# Reading a minibinder's interface with a MerR family regulator

The starting design is a 72-residue minibinder that lays its first two helices against a helical surface of its target, a MerR family transcriptional regulator from an Actinomycetes bacterium.

Target sequence: MIENHIRTLLDAPEAGEGAPTLAHIEEMLTAGYARAMAIEGEQWRLQRRIVDIALRLADEYNELQARELRKLARELRAVEEDLVGIRALIRSLRARANEARAA

Starting binder: STEELLKKVEKFLQRLKKHAKDFIATHKVDKDFMKKVLKDIVHDKFEDEITDEQKEIVDKLVDKFVDELFKQ

In silico complex, binder last:
Amino acid sequence: MIENHIRTLLDAPEAGEGAPTLAHIEEMLTAGYARAMAIEGEQWRLQRRIVDIALRLADEYNELQARELRKLARELRAVEEDLVGIRALIRSLRARANEARAA
Amino acid sequence: STEELLKKVEKFLQRLKKHAKDFIATHKVDKDFMKKVLKDIVHDKFEDEITDEQKEIVDKLVDKFVDELFKQ
Repeated sequence: MIENHIRTLLDAPEAGEGAPTLAHIEEMLTAGYARAMAIEGEQWRLQRRIVDIALRLADEYNELQARELRKLARELRAVEEDLVGIRALIRSLRARANEARAA
Repeated sequence: STEELLKKVEKFLQRLKKHAKDFIATHKVDKDFMKKVLKDIVHDKFEDEITDEQKEIVDKLVDKFVDELFKQ
């Protein structure tokens, strides 16, 4: 899971023998942005599905669709939390990369 | 210089190209959504390097990159 790999890199020393190279930090940044993009795709799909089901429920109530809507709302909330998490990790990686360039 | 910035942005987008193609195929996102996503990423990655004057040309580079992705 890319998030754990980023956390491991951020726990490494900022300088010295155990410190990640700038090239490695940049590689992880690219992977982090790719992960954020994947999560945004899930968010986009869930939002469209939720709107579609909500419109059908407004036209005619259906318990199976109402249950599905509640499930999708929970999934969307989880995806939003994941997106916040990866963006925080990206900010930390960017700070680490900026420090490495300045050294 | 603007030329140096555009080279950096192009290199970064090329590193993301495979992931962007997989993203399009997996999620069936449209071109407009892909452009927004990549512009947000580029603006975030290069936040400290893009001036207000350079923002338009950087966005055009992203637009062109996405247009090429959808031709394939």

Binder helix 1 runs along the target from T30 and Y33 to G41 and E42. Helix 2 comes back past target W44, M37 and Y33, ending in charged residues that meet target E26 and R94.

All structures and outcomes here are computed, so treat them as plausible predictions that no experiment has checked. Each mutant is built on the best design so far, the incumbent, and compared with it. Swaps always refer to binder residues.

## 1. F33W/E47K

The F33W/E47K mutant is predicted to bind much less tightly than the incumbent. In helix 2, tryptophan keeps the contact with target W44 and also reaches E40 and G41. In the following loop, lysine replaces a salt bridge to target R94 with a meeting of positive charges, and binder D44 loses its bridge to R94 too. I suspect the charge reversal, though the bulkier ring may contribute.

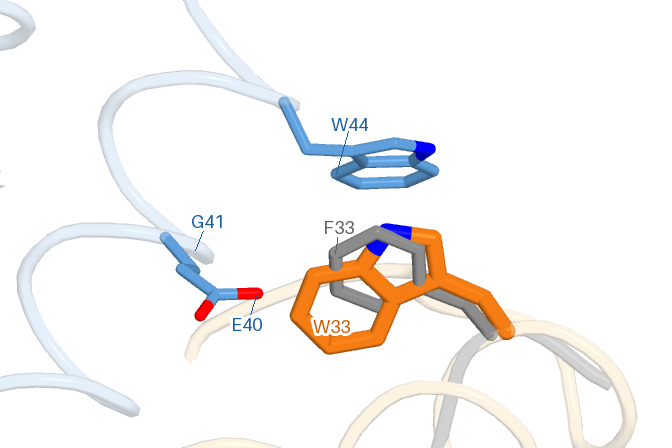
F33W beside target E40, G41 and W44, with the old side chain gray, the new one orange and target residues blue. Dashes in these pictures mark polar contacts in a single prediction; the text follows the consensus of the predictions, so the two can differ.

## 2. K28N/I41V

Next comes K28N/I41V, probably a looser binder than the incumbent. Loop position 28 only grazes target W44 with either side chain. In helix 2, valine keeps isoleucine's contact with target Y33 and adds M37, which binder L38 now touches as well. These contacts don't explain the loss, and either swap could be responsible.

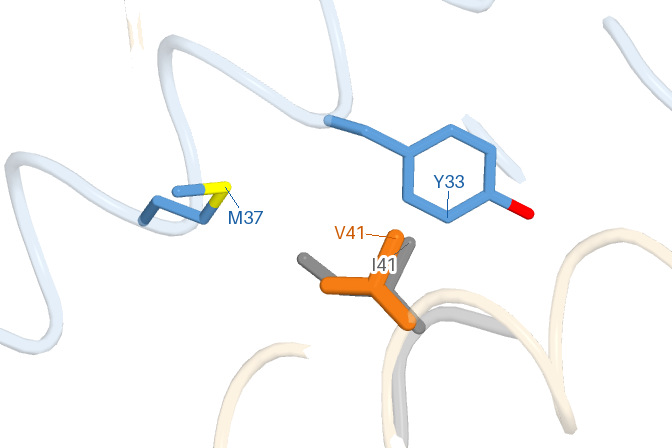
I41V with target Y33 and M37.

## 3. F12T

Take F12T, which is predicted to hurt binding badly. The phenylalanine in helix 1 rests against target Y33, whereas threonine makes no lasting contact with the target. This swap comes alone, so the cost belongs to position 12. A small polar side chain presumably cannot reach and cover the tyrosine as the ring does.

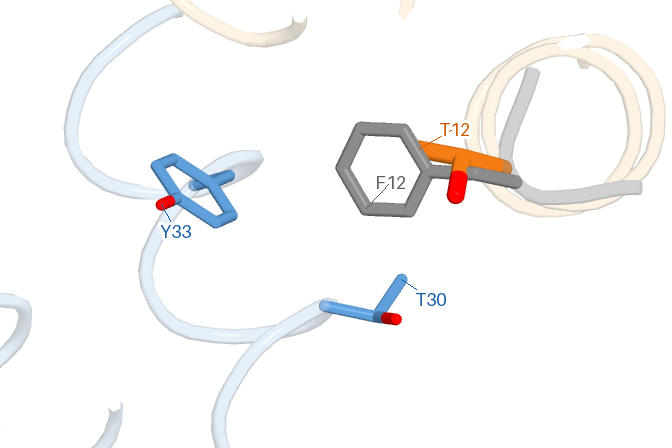
F12T with target T30 and Y33.

## 4. R15T/D44Q

The R15T/D44Q mutant's affinity is estimated to be far below the incumbent's, and it has no reliable placement on the target. R15 in helix 1 only brushes target E27 and T30. D44 in helix 2, however, hydrogen-bonds to target Y33 and holds R94 through a salt bridge and a backbone hydrogen bond. Neutral glutamine cannot form a salt bridge, making D44Q the likelier culprit, although it is not isolated.

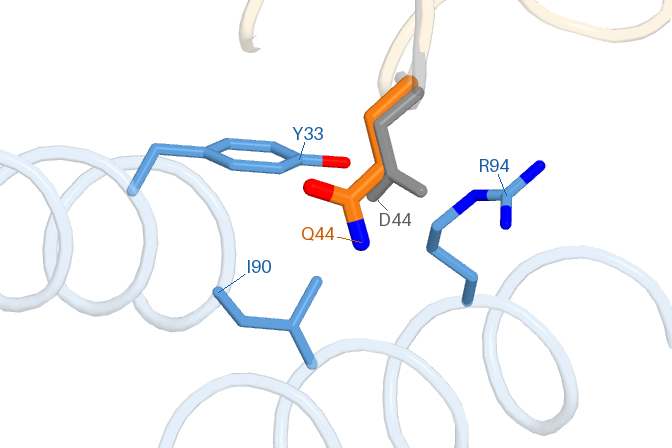
D44Q with target Y33, I90 and R94.

## 5. H27F/K45E

It would seem that H27F/K45E leaves predicted affinity about where it was. At the end of helix 1, phenylalanine keeps histidine's contacts with target G41 and E42 and adds A38 and R45. In helix 2, K45E gives up a salt bridge to target E26 but turns a repulsion from R101 into a new bridge. Binder D44 meanwhile loses its hold on target Y33. The swaps could both be neutral, or they could cancel.

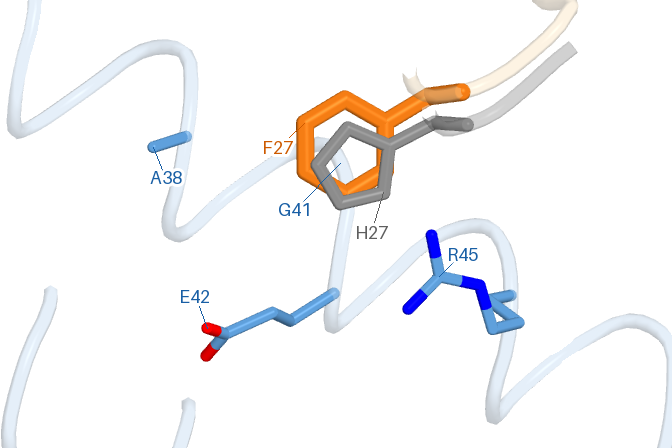
H27F with target A38, G41, E42 and R45.

## 6. R15I/A20G

The complex with R15I/A20G is modelled as looser than the incumbent's. Within helix 1, isoleucine settles against target T30, which arginine only skimmed, and position 20 stays at the fringe of target M37. Binder F12 gains target T30 and binder V37 gains E40, so the contacts offer no explanation. Glycine may destabilize the helix, or arginine's charge may be missed near target E27.

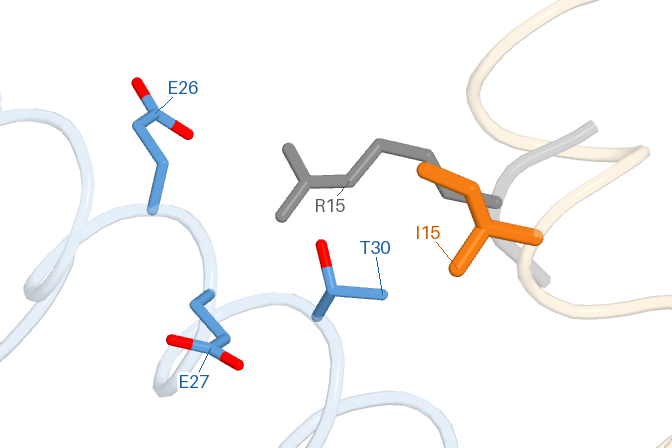
R15I with target E26, E27 and T30.

## 7. E47Y/D48E

With E47Y/D48E, binding is probably weaker than the incumbent's. Both swaps lie in the loop after helix 2. Tyrosine leans on target R94 but cannot replace the salt bridge, while position 48 goes from glancing contact with target R94 and N98 to N98 alone. Together with mutant 1, this suggests an acid suits position 47, though both tests include a second swap.

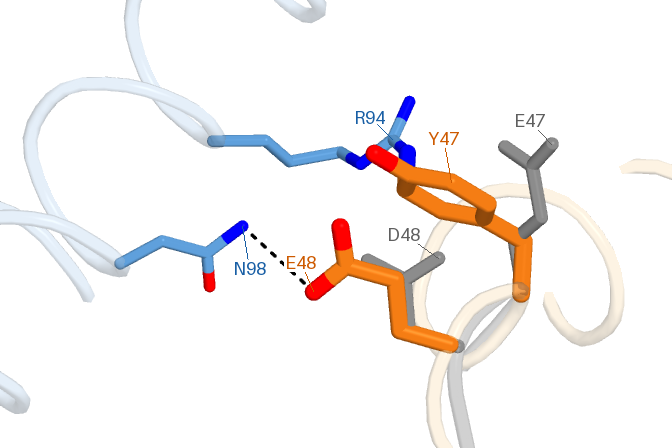
E47Y and D48E with target R94 and N98.

## 8. H27F

Consider H27F alone, which is predicted to help binding and becomes the incumbent. Histidine lies over target G41 and E42, and phenylalanine extends that patch to W44 and R45. Glycine leaves room on a helix face, and a nonpolar ring plausibly fills it well while touching the greasy parts of its neighbours. In hindsight, K45E probably cancelled this gain in mutant 5.

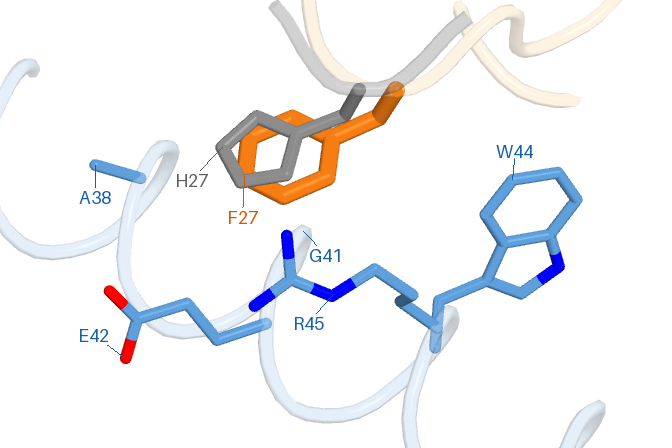
H27F with target A38, G41, E42, W44 and R45.

## 9. L16R/F27N

Estimated affinity for L16R/F27N is much lower than the incumbent's, and no dependable binding arrangement emerges. L16 had covered target T30 and A34, and F27 the patch from G41 to R45. Arginine brings charge to the first site, while asparagine removes the ring from the second. Either could undermine the hydrophobic face of helix 1.

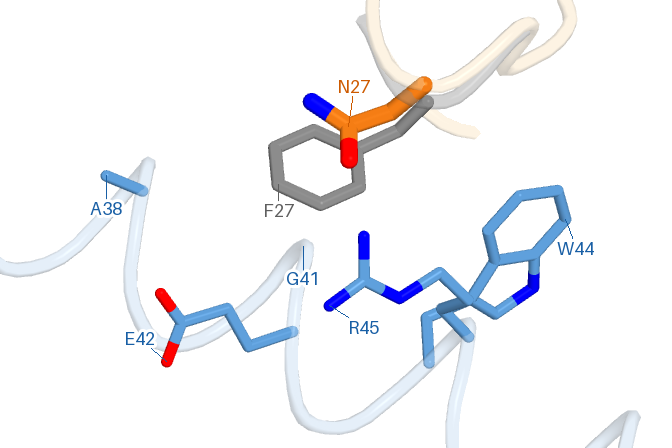
F27N, with the mutant laid onto the earlier design's pose, beside target A38, G41, E42, W44 and R45.

## 10. H19Y

H19Y appears to leave predicted affinity unchanged. Midway along helix 1, either ring sits against target A34. Binder F23 gains target A38 while binder L16 loses A34, which looks like an even exchange. The incumbent keeps its histidine.

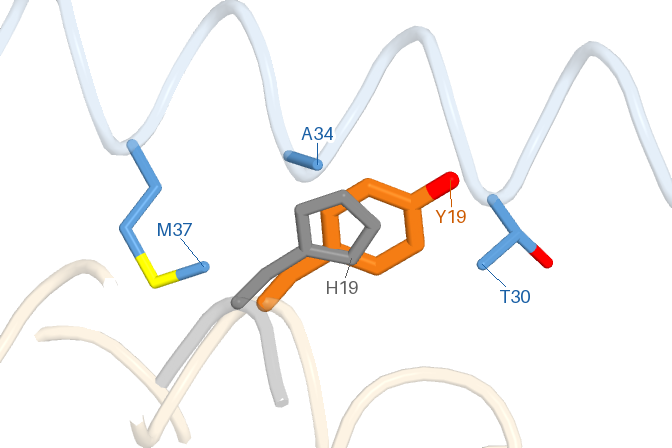
H19Y with target T30, A34 and M37.

## 11. F33I

The F33I mutant is expected to bind far less tightly than the incumbent. Isoleucine still touches target W44, but the binder shifts: its F23 loses target G41, and its F27 loses E42 and W44. I infer that phenylalanine's particular shape helps seat both helices, and that hydrophobicity alone is not enough here.

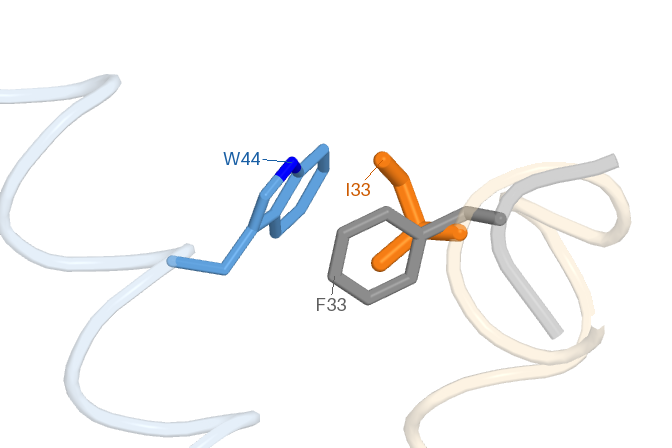
F33I with target W44.

## 12. D30P/K31E

Now D30P/K31E, probably tighter than the incumbent, which it replaces. The aspartate in the loop between helices 1 and 2 has no stable target contact, but proline rests against target W44. Proline rings often stack well on tryptophan, and this one may also stiffen the turn. Position 31, at the start of helix 2, stays clear of the target, though an indirect contribution remains possible. Both swaps carry forward.

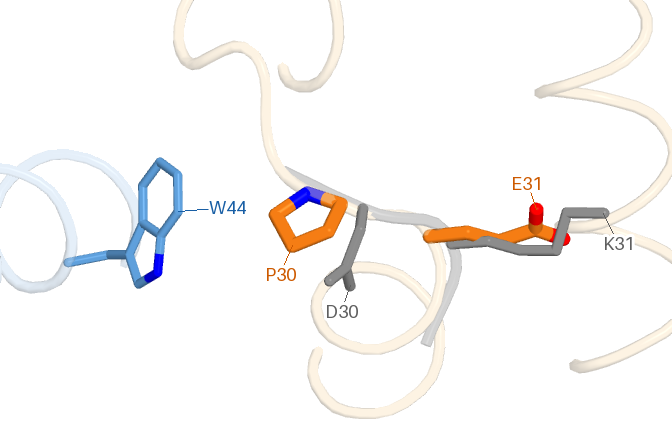
D30P and K31E with target W44.

## 13. F27L/F33L

Turning to F27L/F33L, the prediction is a large loss of binding. Leucine at 27 keeps only target G41, dropping E42 and W44. Leucine at 33 still meets target W44, and binder V37 picks up E40. The cost cannot be divided, but it fits the idea that both positions favor phenylalanine's broad, flat ring.

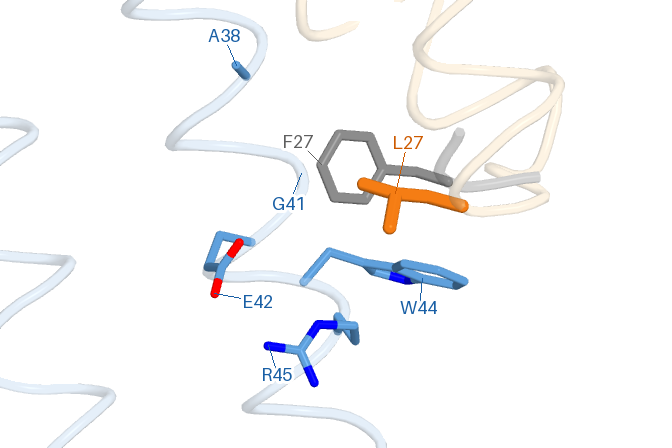
F27L with target A38, G41, E42, W44 and R45.

## 14. H19Y

On the incumbent that now carries P30 and E31, H19Y gives an estimated affinity close to that incumbent's. Tyrosine again takes over histidine's contact with target A34 and finds no new partner. Either ring seems acceptable, and histidine stays.

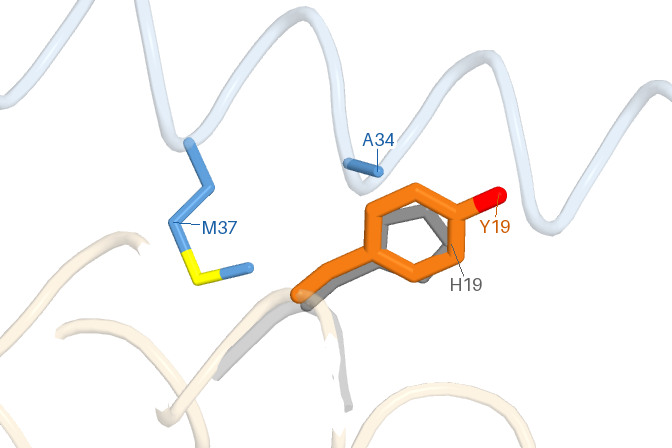
H19Y with target A34 and M37.

## 15. D22N/F23V

It would seem that D22N/F23V raises predicted affinity, and this mutant takes over as incumbent. Position 22 in helix 1 stays off the target. Next door, phenylalanine touched target M37 and G41, whereas valine touches M37 and A38. Binder A20 now reaches target M37, binder F33 reaches E40, and binder T26 makes a backbone hydrogen bond with R45, although binder L16 loses T30. The smaller side chain may let the helices settle closer, but removing D22's charge could also help.

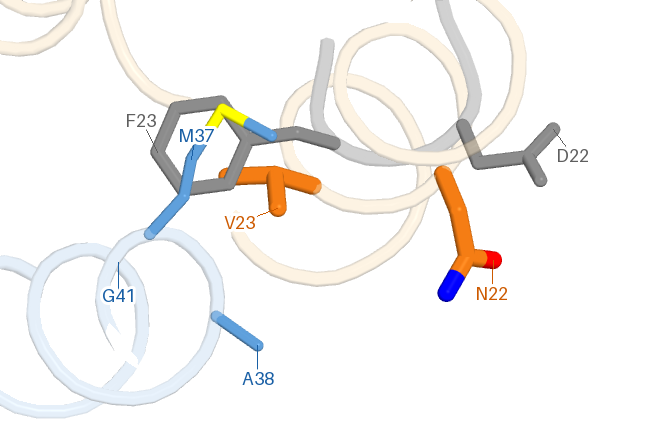
F23V and D22N with target M37, A38 and G41.

## 16. L16I/D48N

The complex with L16I/D48N is predicted to be much looser than the incumbent's. Position 16 leaves target A34 and ends up faintly touching L55, A58 and D59, implying a different placement of the binder. Position 48 loses its slight contact with target R94 and N98, binder D44 no longer lies against R94, and binder K45 loses L29. Isoleucine's branching near the backbone may fit poorly, but D48N could share the blame.

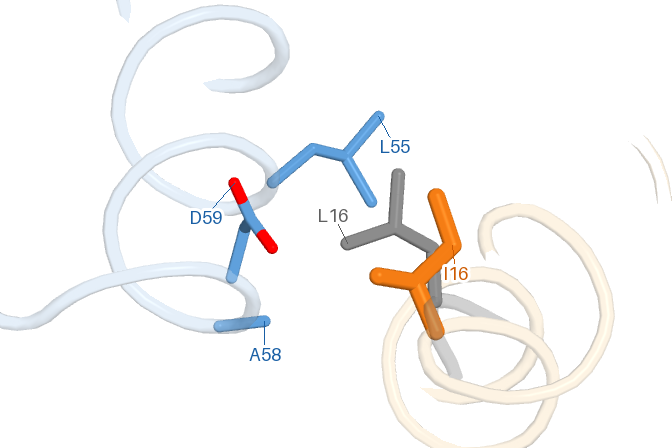
L16I, with the old binder laid onto the new pose, beside target L55, A58 and D59.

## The final design

The best design is mutant 15, carrying D22N/F23V/H27F/D30P/K31E. It is predicted to bind far better than the start, with a confidently modelled interface.

Final binder: STEELLKKVEKFLQRLKKHAKNVIATFKVPEDFMKKVLKDIVHDKFEDEITDEQKEIVDKLVDKFVDELFKQ

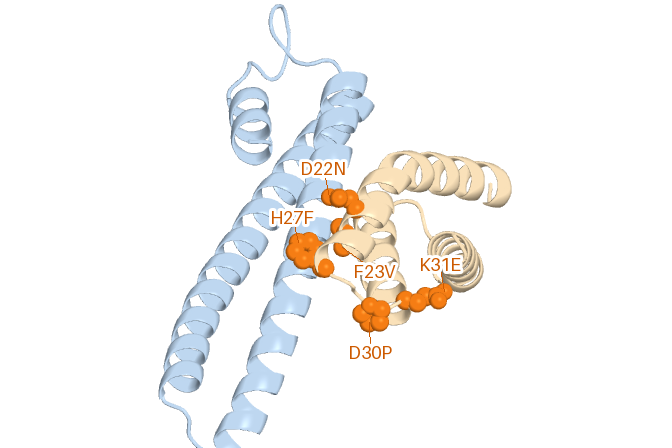
The whole final complex, with the target pale blue, the binder pale orange and side chains that differ from the start as orange spheres.

## What this target wants

The predictions favor a hydrophobic stripe running from target Y33 to W44. The clearest preferences, each backed by a single swap, are for binder phenylalanines: F12 against target Y33, F27 over G41, and F33 against W44. Between them, binder L16 and either histidine or tyrosine at 19 cover target A34, while binder A20, M34, V37 and L38 surround M37. Proline at 30 beside target W44 and a compact valine at 23 also look favorable, though each arrived with a partner swap.

At the polar end, the predictions favor binder acids at 44 and 47 facing target R94, and probably lysine at 45 bridging to target E26.

They argue against trading the key phenylalanines for smaller side chains and, less conclusively, against disturbing L16, putting glycine in helix 1, or neutralizing or reversing the acids near R94. Extra contacts alone are a poor guide, since several mutants gain them and are still predicted to bind more weakly.